Biochemist: What is the target?

Structural biologist: A Microbacterium protein annotated as an anaerobic benzoate catabolism transcriptional regulator, possibly just one domain of it. The site is a mostly helical surface mixing hydrophobic and charged side chains.

Biochemist: Here is the target sequence: MVDTERSSALAHVIKTFRTEHVKMSRKELAKRSGVNESTIQKIEDGRSPNPGIFTIAAIAVELGLDVTDLLRRRTGPLRPQSLPRPAAPKSADDS

And the starting design, a 72-residue minibinder: SPLIEKKISLILKIIEPLIEKAKSPKVRNFIEEERDKVISAIESGEFSKEETLLIAANALGKILKFIKKEQQ

In silico complex, binder last:
Amino acid sequence: MVDTERSSALAHVIKTFRTEHVKMSRKELAKRSGVNESTIQKIEDGRSPNPGIFTIAAIAVELGLDVTDLLRRRTGPLRPQSLPRPAAPKSADDS
Amino acid sequence: SPLIEKKISLILKIIEPLIEKAKSPKVRNFIEEERDKVISAIESGEFSKEETLLIAANALGKILKFIKKEQQ
């Protein structure tokens, strides 16, 4: 489920950035990134659930996307900056 | 997999000499900032190896595009 949510969020961000932020056609993005236009369309439509890593990186570069920020905006588990909370507050033991 | 970790290391080895060869402080600072994002992602442990490779590849691509733009 986490990978599915990432794939859907990725598709939405790519399409929104291409059409609204950069205002670039799929054909121009394909030319700049070296990724086939049909591949870009499948990614944007959510029909490519496991796009290649270098494919996504190439698209992100041309759209000015920071993939670290994209990966952090998902609602999946947090690791180094947050503790998973069981339900009990830790500071309550002191007070 | 070990192959993914080797690709991440290769990308960092490509980036490092670009810092040394930077033609201006502006270019050097940009490359260092992108490299630091990759190092921070590795050290944080918050990303899978595949996600870290994506971060590294994105950083390298941004660096190369920036260098090309600044040469024009």

How do they meet?

Structural biologist: Mainly through the binder's third helix, which covers the target's Ile53, Phe54, Ala57, Val67 and Leu71, with Arg6, Glu62, Asp66 and Arg72 nearby. All structures here are predicted, and the binding verdicts are computed from their interfaces, not measured.

Biochemist: Take the binder mutant with p.Glu50Val, p.Leu54Tyr and p.Ala57Val. Is binding up, down or flat?

Structural biologist: Far down, by prediction. In the parent sequence, our best so far, Glu50 touches the target's Ile53, Leu54 nestles among its Ile53, Ile56, Ala57 and Val67, and the binder's Ala57 meets its Phe54. The mutant has no reliable placement. Crowding is plausible, but no substitution can be singled out.

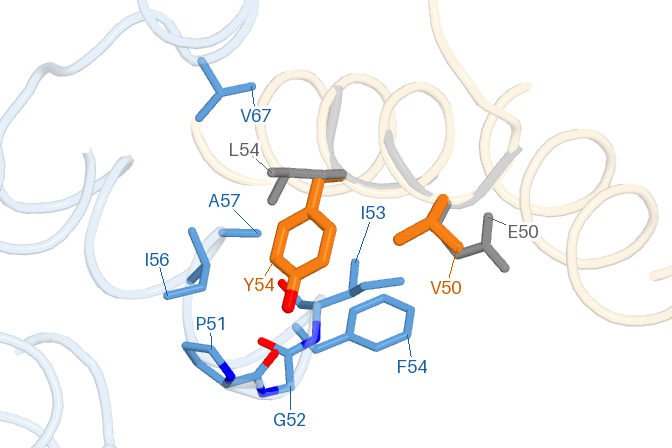
Substitutions p.Leu54Tyr and p.Glu50Val near the target's Ile53, Ile56 and Val67, with old side chains gray, new ones orange and target residues blue. These views use one predicted model apiece and draw its polar contacts as dashes; a bond that most other predictions lack is treated as absent in the text.

Biochemist: Does p.Asn58Met outperform the parent sequence?

Structural biologist: No, it is predicted to underperform. Asn58, in the third helix, rests against the target's Val67 and hydrogen-bonds to its backbone. Methionine is longer and lacks the amide, which may explain why no dependable pose emerges.

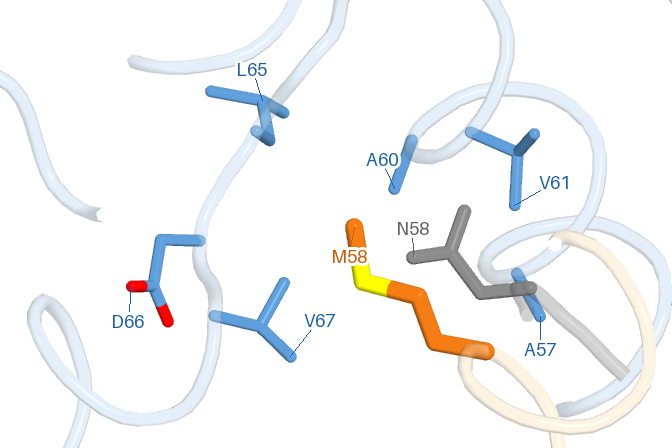
Substitution p.Asn58Met by the target's Leu65 and Val67.

Biochemist: With p.Lys7Gln, p.Glu51Asp and p.Lys69Glu, should we expect improvement?

Structural biologist: Yes, improvement is expected, and this becomes the parent sequence. The binder shifts. Its shorter Asp51 keeps the salt bridge to the target's Arg6 and the contact with Leu71, but drops the bridge to Arg74. Binder position 7 still only grazes the target's Phe54, and position 69 stays clear. These contacts don't explain the gain.

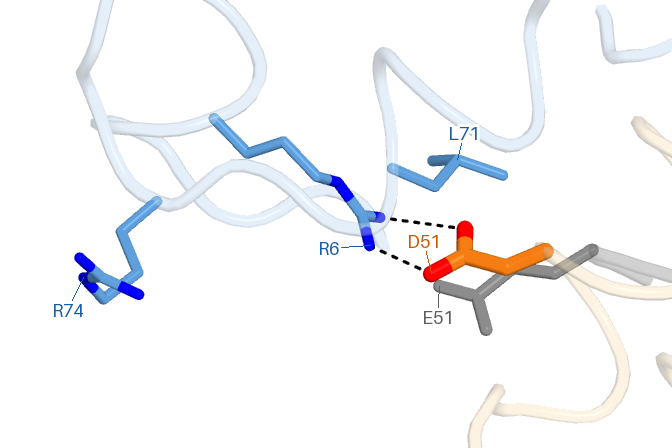
Substitution p.Glu51Asp with the target's Arg6, Leu71 and Arg74.

Biochemist: Do p.Asp51Pro and p.Asn58Arg reduce affinity?

Structural biologist: Yes, predicted affinity falls sharply, with no convincing complex. Proline removes the charge paired with the target's Arg6 and may disturb the helix, while arginine brings bulk beside the target's Val67. Either could be responsible.

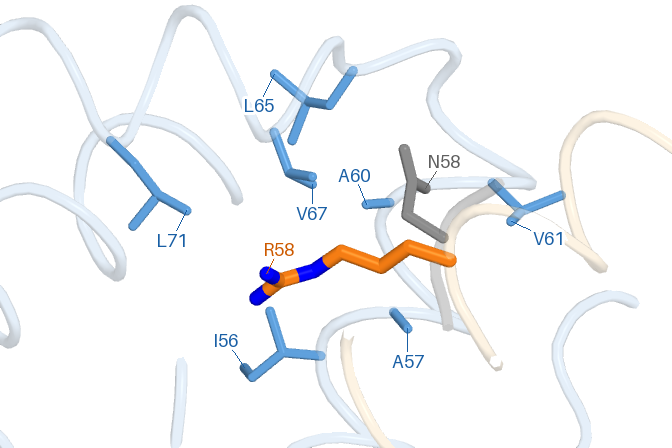
Substitution p.Asn58Arg near the target's Val61, Leu65 and Val67.

Biochemist: Would p.Glu46Val, p.Glu50Leu and p.Asn58Asp make a stronger or weaker candidate?

Structural biologist: Much weaker, the modelling suggests, and its position is uncertain. Valine cannot replace the binder loop's salt bridge from Glu46 to the target's Arg72. Leucine changes the contact with the target's Ile53, and aspartate puts charge against its nonpolar Val67. Their effects can't be separated.

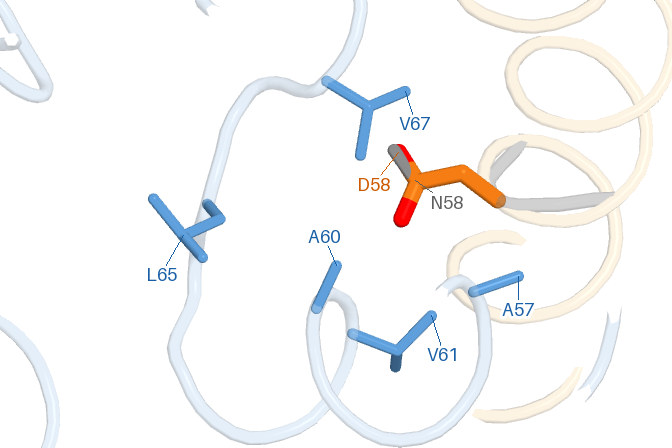
Substitution p.Asn58Asp near the target's Ala60, Leu65 and Val67.

Biochemist: Does p.Asn58Phe alone improve binding?

Structural biologist: No, it makes predicted binding far worse, leaving no trustworthy pose. In this parent sequence Asn58 simply rests on the target's Val67, so I infer that the ring is too large for the space.

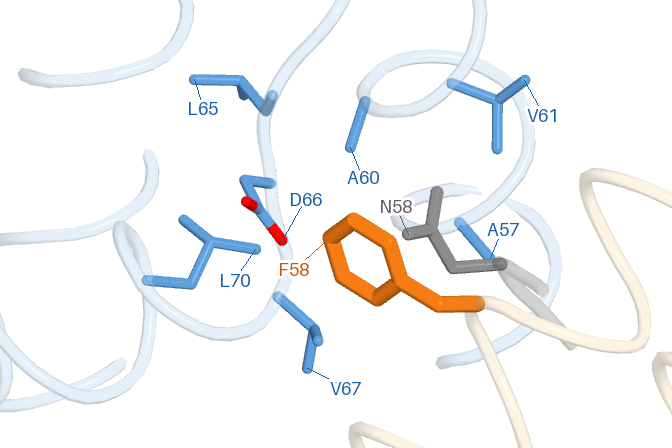
Substitution p.Asn58Phe among the target's Ala60, Val61 and Val67.

Biochemist: After p.Asp51Glu and p.Leu54Ile, which way does binding go?

Structural biologist: Steeply down in the prediction, with no settled arrangement. Glutamate already pairs with the target's Arg6 in the starting design, so suspicion falls on isoleucine. Its branching near the backbone may fit poorly against the target's Ile53 and Ile56, though this mutant doesn't isolate that.

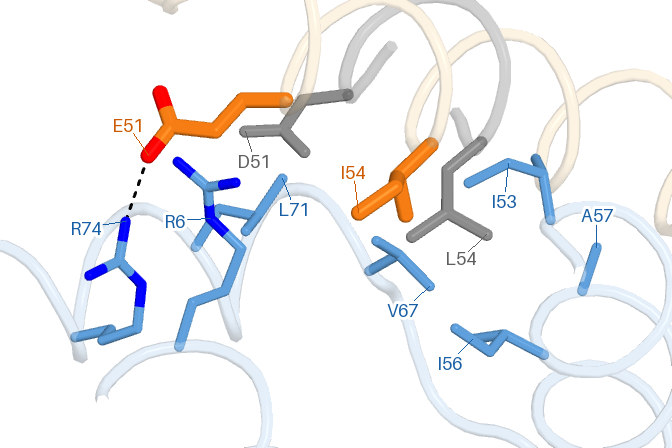
Substitutions p.Leu54Ile and p.Asp51Glu with the target's Arg6, Ile53 and Ile56.

Biochemist: Does the mutant with p.Phe47Val, p.Leu53Ala and p.Ala57Lys beat the parent sequence?

Structural biologist: No, it is computed to fall far short, and cannot be placed reliably. The binder's Phe47 covers the target's Thr68, Leu71 and Arg72, and Leu53 touches its Ile53. Shrinking both probably sacrifices packing, while lysine may crowd the target's Phe54.

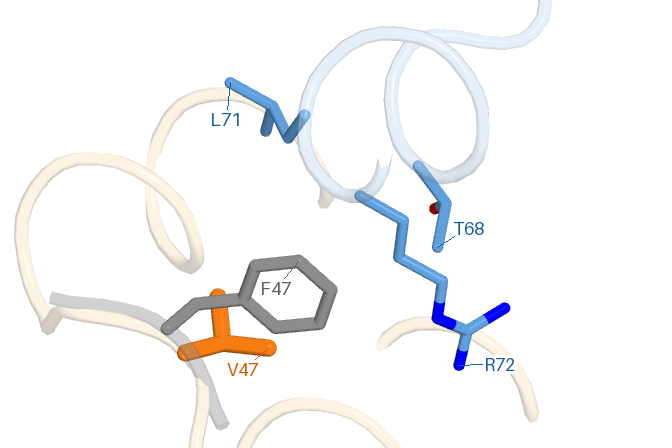
Substitution p.Phe47Val beside the target's Thr68, Leu71 and Arg72.

Biochemist: If we introduced p.Glu50Val, p.Ile55Leu and p.Lys65Asn, should the binder improve?

Structural biologist: No, expect a large decline, with no credible docking. The substitutions alter the contact with the target's Ile53, reshape the side chain lying on its Val67, Thr68 and Leu71, and remove the charge that pairs with its Glu62. Any of these might matter.

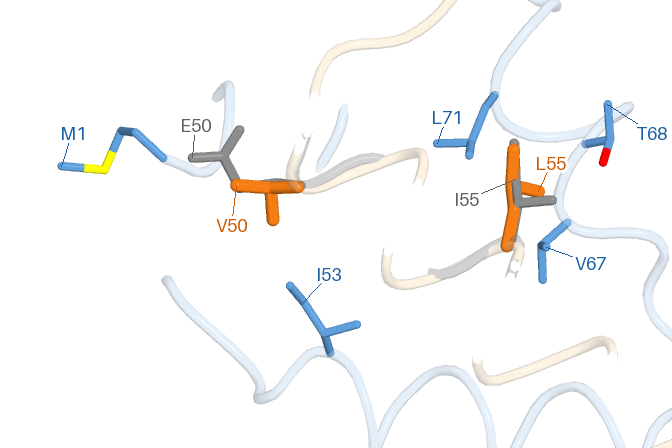
Substitutions p.Ile55Leu and p.Glu50Val near the target's Ile53, Val67 and Leu71.

Biochemist: Does p.Lys62Arg lower affinity?

Structural biologist: No, predicted affinity increases, and this is the new parent sequence. Like lysine, the arginine only brushes the target's Val61, Leu65 and Asp66. However, the pose shifts: the binder's Asn58 gains hydrogen bonds to the target's backbone at Leu65 and Val67, while Phe47 leaves the target's Thr68. The benefit may therefore be indirect.

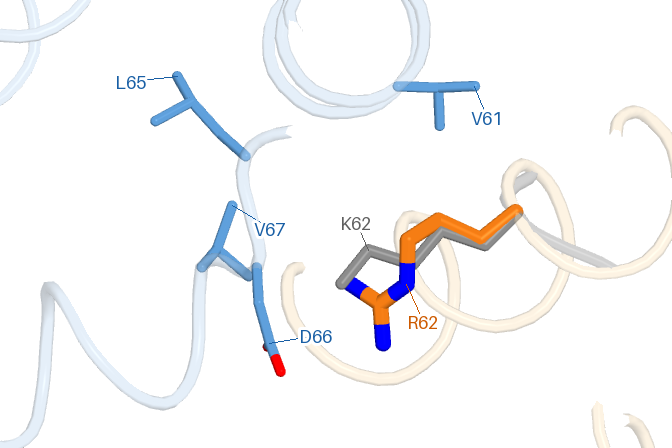
Substitution p.Lys62Arg by the target's Val61, Leu65 and Asp66.

Biochemist: Is the mutant with p.Lys6Arg and p.Gln71Glu stronger or weaker?

Structural biologist: Neither; it is predicted to be about equivalent, so the parent sequence stays. These positions, in the binder's first and third helices, have no lasting target contact before or after.

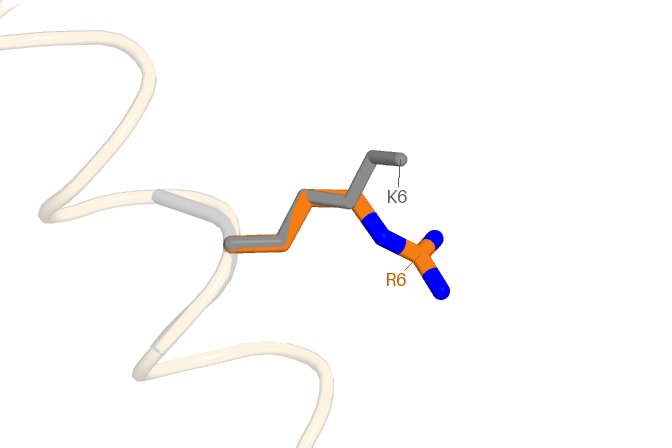
Substitution p.Lys6Arg, with no target residue close enough to draw.

Biochemist: Does p.Glu46Trp help binding?

Structural biologist: No, modelled binding is much worse, without a well-defined complex. A bulky neutral ring replaces the loop's carboxylate, which pairs with the target's Arg72. The cause could be lost charge, added bulk or an altered loop.

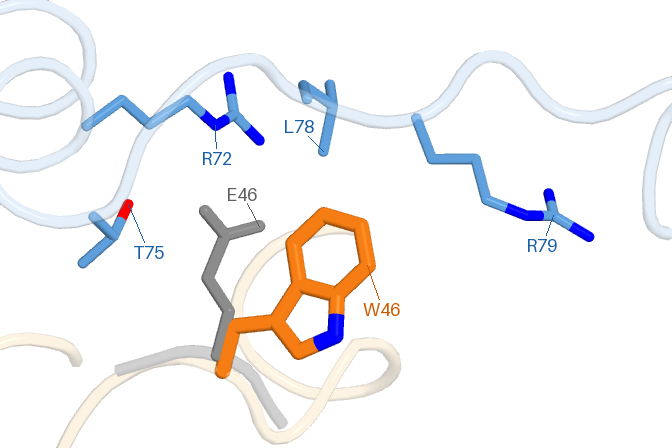
Substitution p.Glu46Trp near the target's Arg72, Thr75 and Leu78.

Biochemist: With p.Glu34Arg and p.Ala59Gln, is binding up, down or flat?

Structural biologist: Far up, by prediction, and both enter the parent sequence. The binder's Ala59 has no steady contact, whereas Gln59 reaches from the third helix to hydrogen-bond with the target's Asp66, an amide donor meeting a carboxylate. The pose moves, and the binder's Leu54 leaves the target's Val67. Position 34, in the second helix, makes no steady contact either way. The new bond is an attractive explanation, but the credit belongs to the pair.

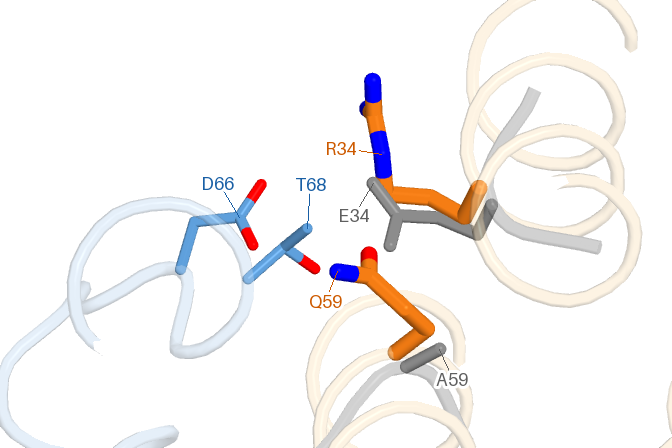
Substitutions p.Ala59Gln and p.Glu34Arg with the target's Asp66 and Thr68.

Biochemist: Does p.Ala57Arg outperform that?

Structural biologist: No, it underperforms badly in the prediction. Arginine keeps alanine's contact with the target's Phe54 and also reaches the target's Ala57, but the binder's Leu53 loses Phe54. A long side chain here seems to disrupt neighbouring packing.

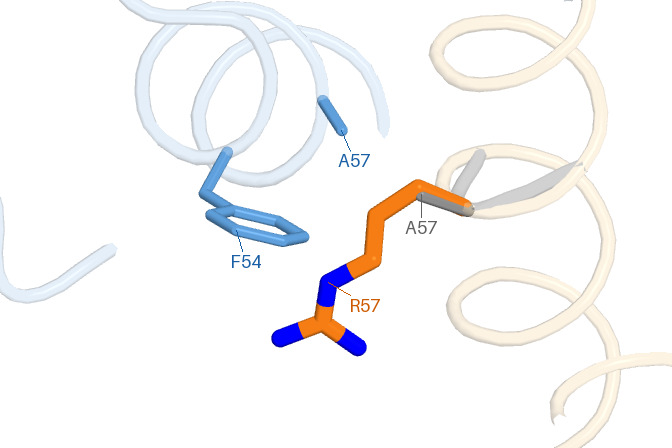
Substitution p.Ala57Arg against the target's Phe54 and Ala57.

Biochemist: Should we expect improvement from p.Glu46Gln and p.Ile55Glu?

Structural biologist: No, expect a steep decline, with the placement unresolved. Glutamine removes the charge facing the target's Arg72. Glutamate brings a carboxylate onto its Val67, Thr68 and Leu71, where burying charge is probably costly.

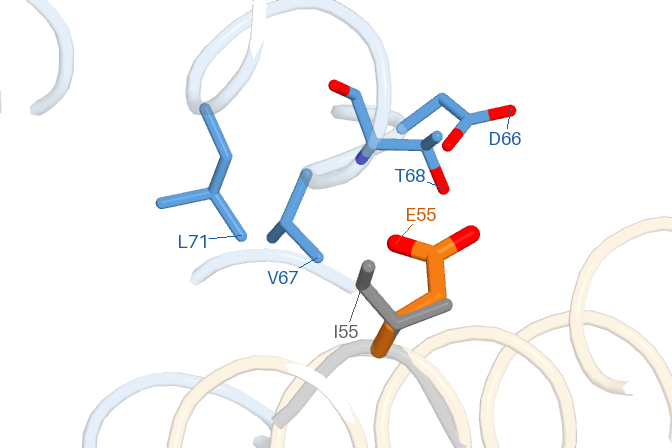
Substitution p.Ile55Glu by the target's Val67, Thr68 and Leu71.

Biochemist: Do p.Gln7Asp and p.Phe47Leu reduce affinity?

Structural biologist: No, predicted affinity is about steady, and neither is kept. Gln7 now rests on the target's Phe54, which aspartate only skims. Leu47 keeps the target's Arg72 but loses Leu71. The binder's Glu46 salt bridge also goes, as does Ile55's contact with the target's Val67. New contacts may compensate: the binder's Lys37 meets the target's Thr68, Ser40 hydrogen-bonds to its Arg72, and Lys65 bridges to its Glu62.

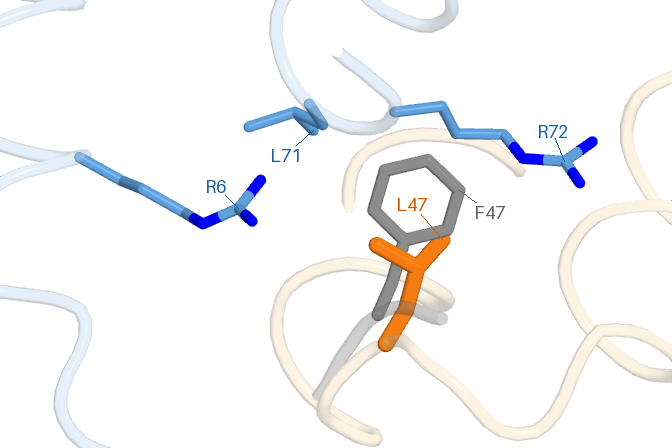
Substitution p.Phe47Leu near the target's Leu71 and Arg72.

Biochemist: Would p.Glu50Gln, p.Leu53Ile and p.Ile55Val give a stronger or weaker candidate?

Structural biologist: Far weaker, as modelled. Binder positions 50 and 53 still touch the target's Ile53, but position 53 loses its Phe54. The smaller Val55 scarcely reaches the target's Val67, Thr68 and Leu71. Thinner packing probably outweighs new contacts from the binder's Ile11 to the target's Phe54 and from Phe47 to its Thr68.

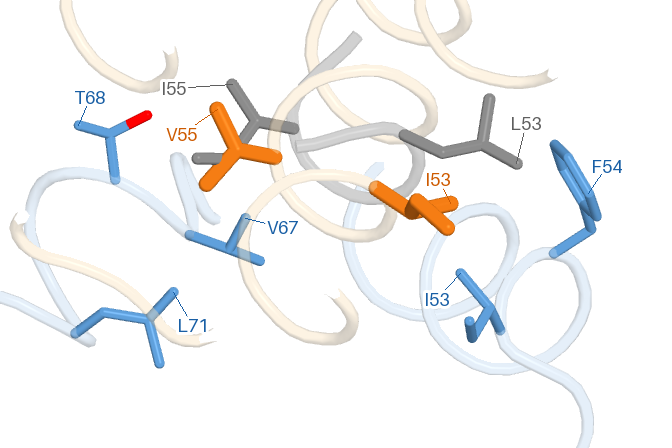
Substitutions p.Ile55Val and p.Leu53Ile with the target's Ile53, Phe54, Val67 and Leu71.

Biochemist: Does p.Ala57Glu improve binding?

Structural biologist: No, predicted binding is far worse, with no reliable pose. Since both charges fare poorly here, the spot against the target's Phe54 probably suits something small and nonpolar.

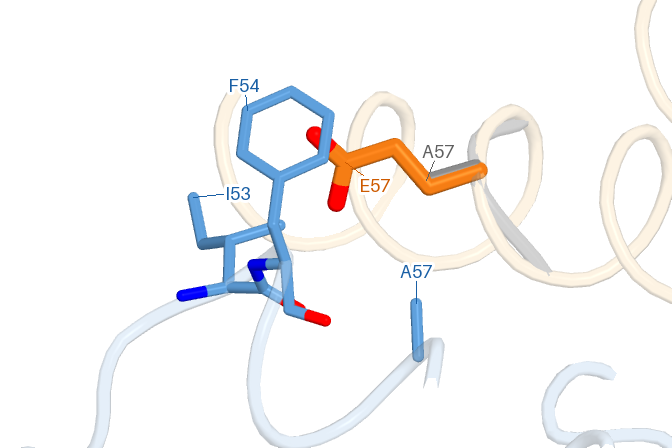
Substitution p.Ala57Glu beside the target's Ile53 and Phe54.

Biochemist: Where does binding go after p.Phe47Leu and p.Asn58Leu?

Structural biologist: Far down, by prediction, and no clear complex forms. Leu47 is tolerated alongside Asp7, which points toward position 58. Leucine there cannot make asparagine's hydrogen bonds to the target's backbone at Leu65 and Val67.

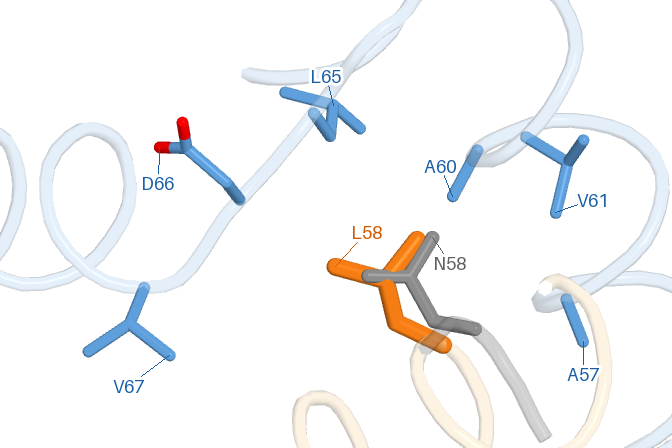
Substitution p.Asn58Leu near the target's Leu65 and Val67.

Biochemist: Which design is best overall?

Structural biologist: The one carrying p.Lys7Gln, p.Glu34Arg, p.Glu51Asp, p.Ala59Gln, p.Lys62Arg and p.Lys69Glu. Its interface is confidently modelled, and it is predicted to bind far better than the starting design.

Its sequence is: SPLIEKQISLILKIIEPLIEKAKSPKVRNFIEERRDKVISAIESGEFSKEDTLLIAANQLGRILKFIKEEQQ

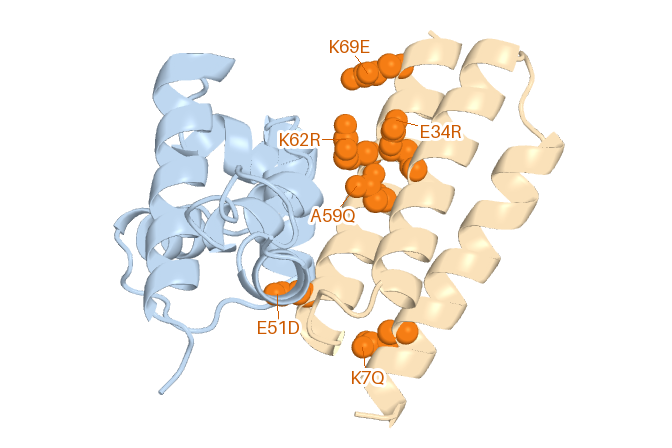
The final complex, with the target pale blue, the binder pale orange and side chains that differ from the start as orange spheres.

Biochemist: So what does this target want?

Structural biologist: The predictions favor a closely fitted third helix. Keep the binder's Leu53 and Leu54 on the target's patch around Ile53, Ile55 on its Val67 and Leu71, and a small Ala57 against its Phe54, though only the alanine is tested singly. Position 58 favors asparagine, compact and able to hydrogen-bond to the target's backbone.

Around that core, they favor complementary polar groups: the binder's Lys37, Gln59 and Arg62 toward the target's Asp66, and acids at binder positions 46 and 51 toward the target's Arg72 and Arg6. Position 47 seems to accept phenylalanine or, in some settings, leucine. Avoid long, charged side chains at 57, bulkier replacements at 58 and tryptophan at 46, and be wary of even conservative swaps at 54 and 55.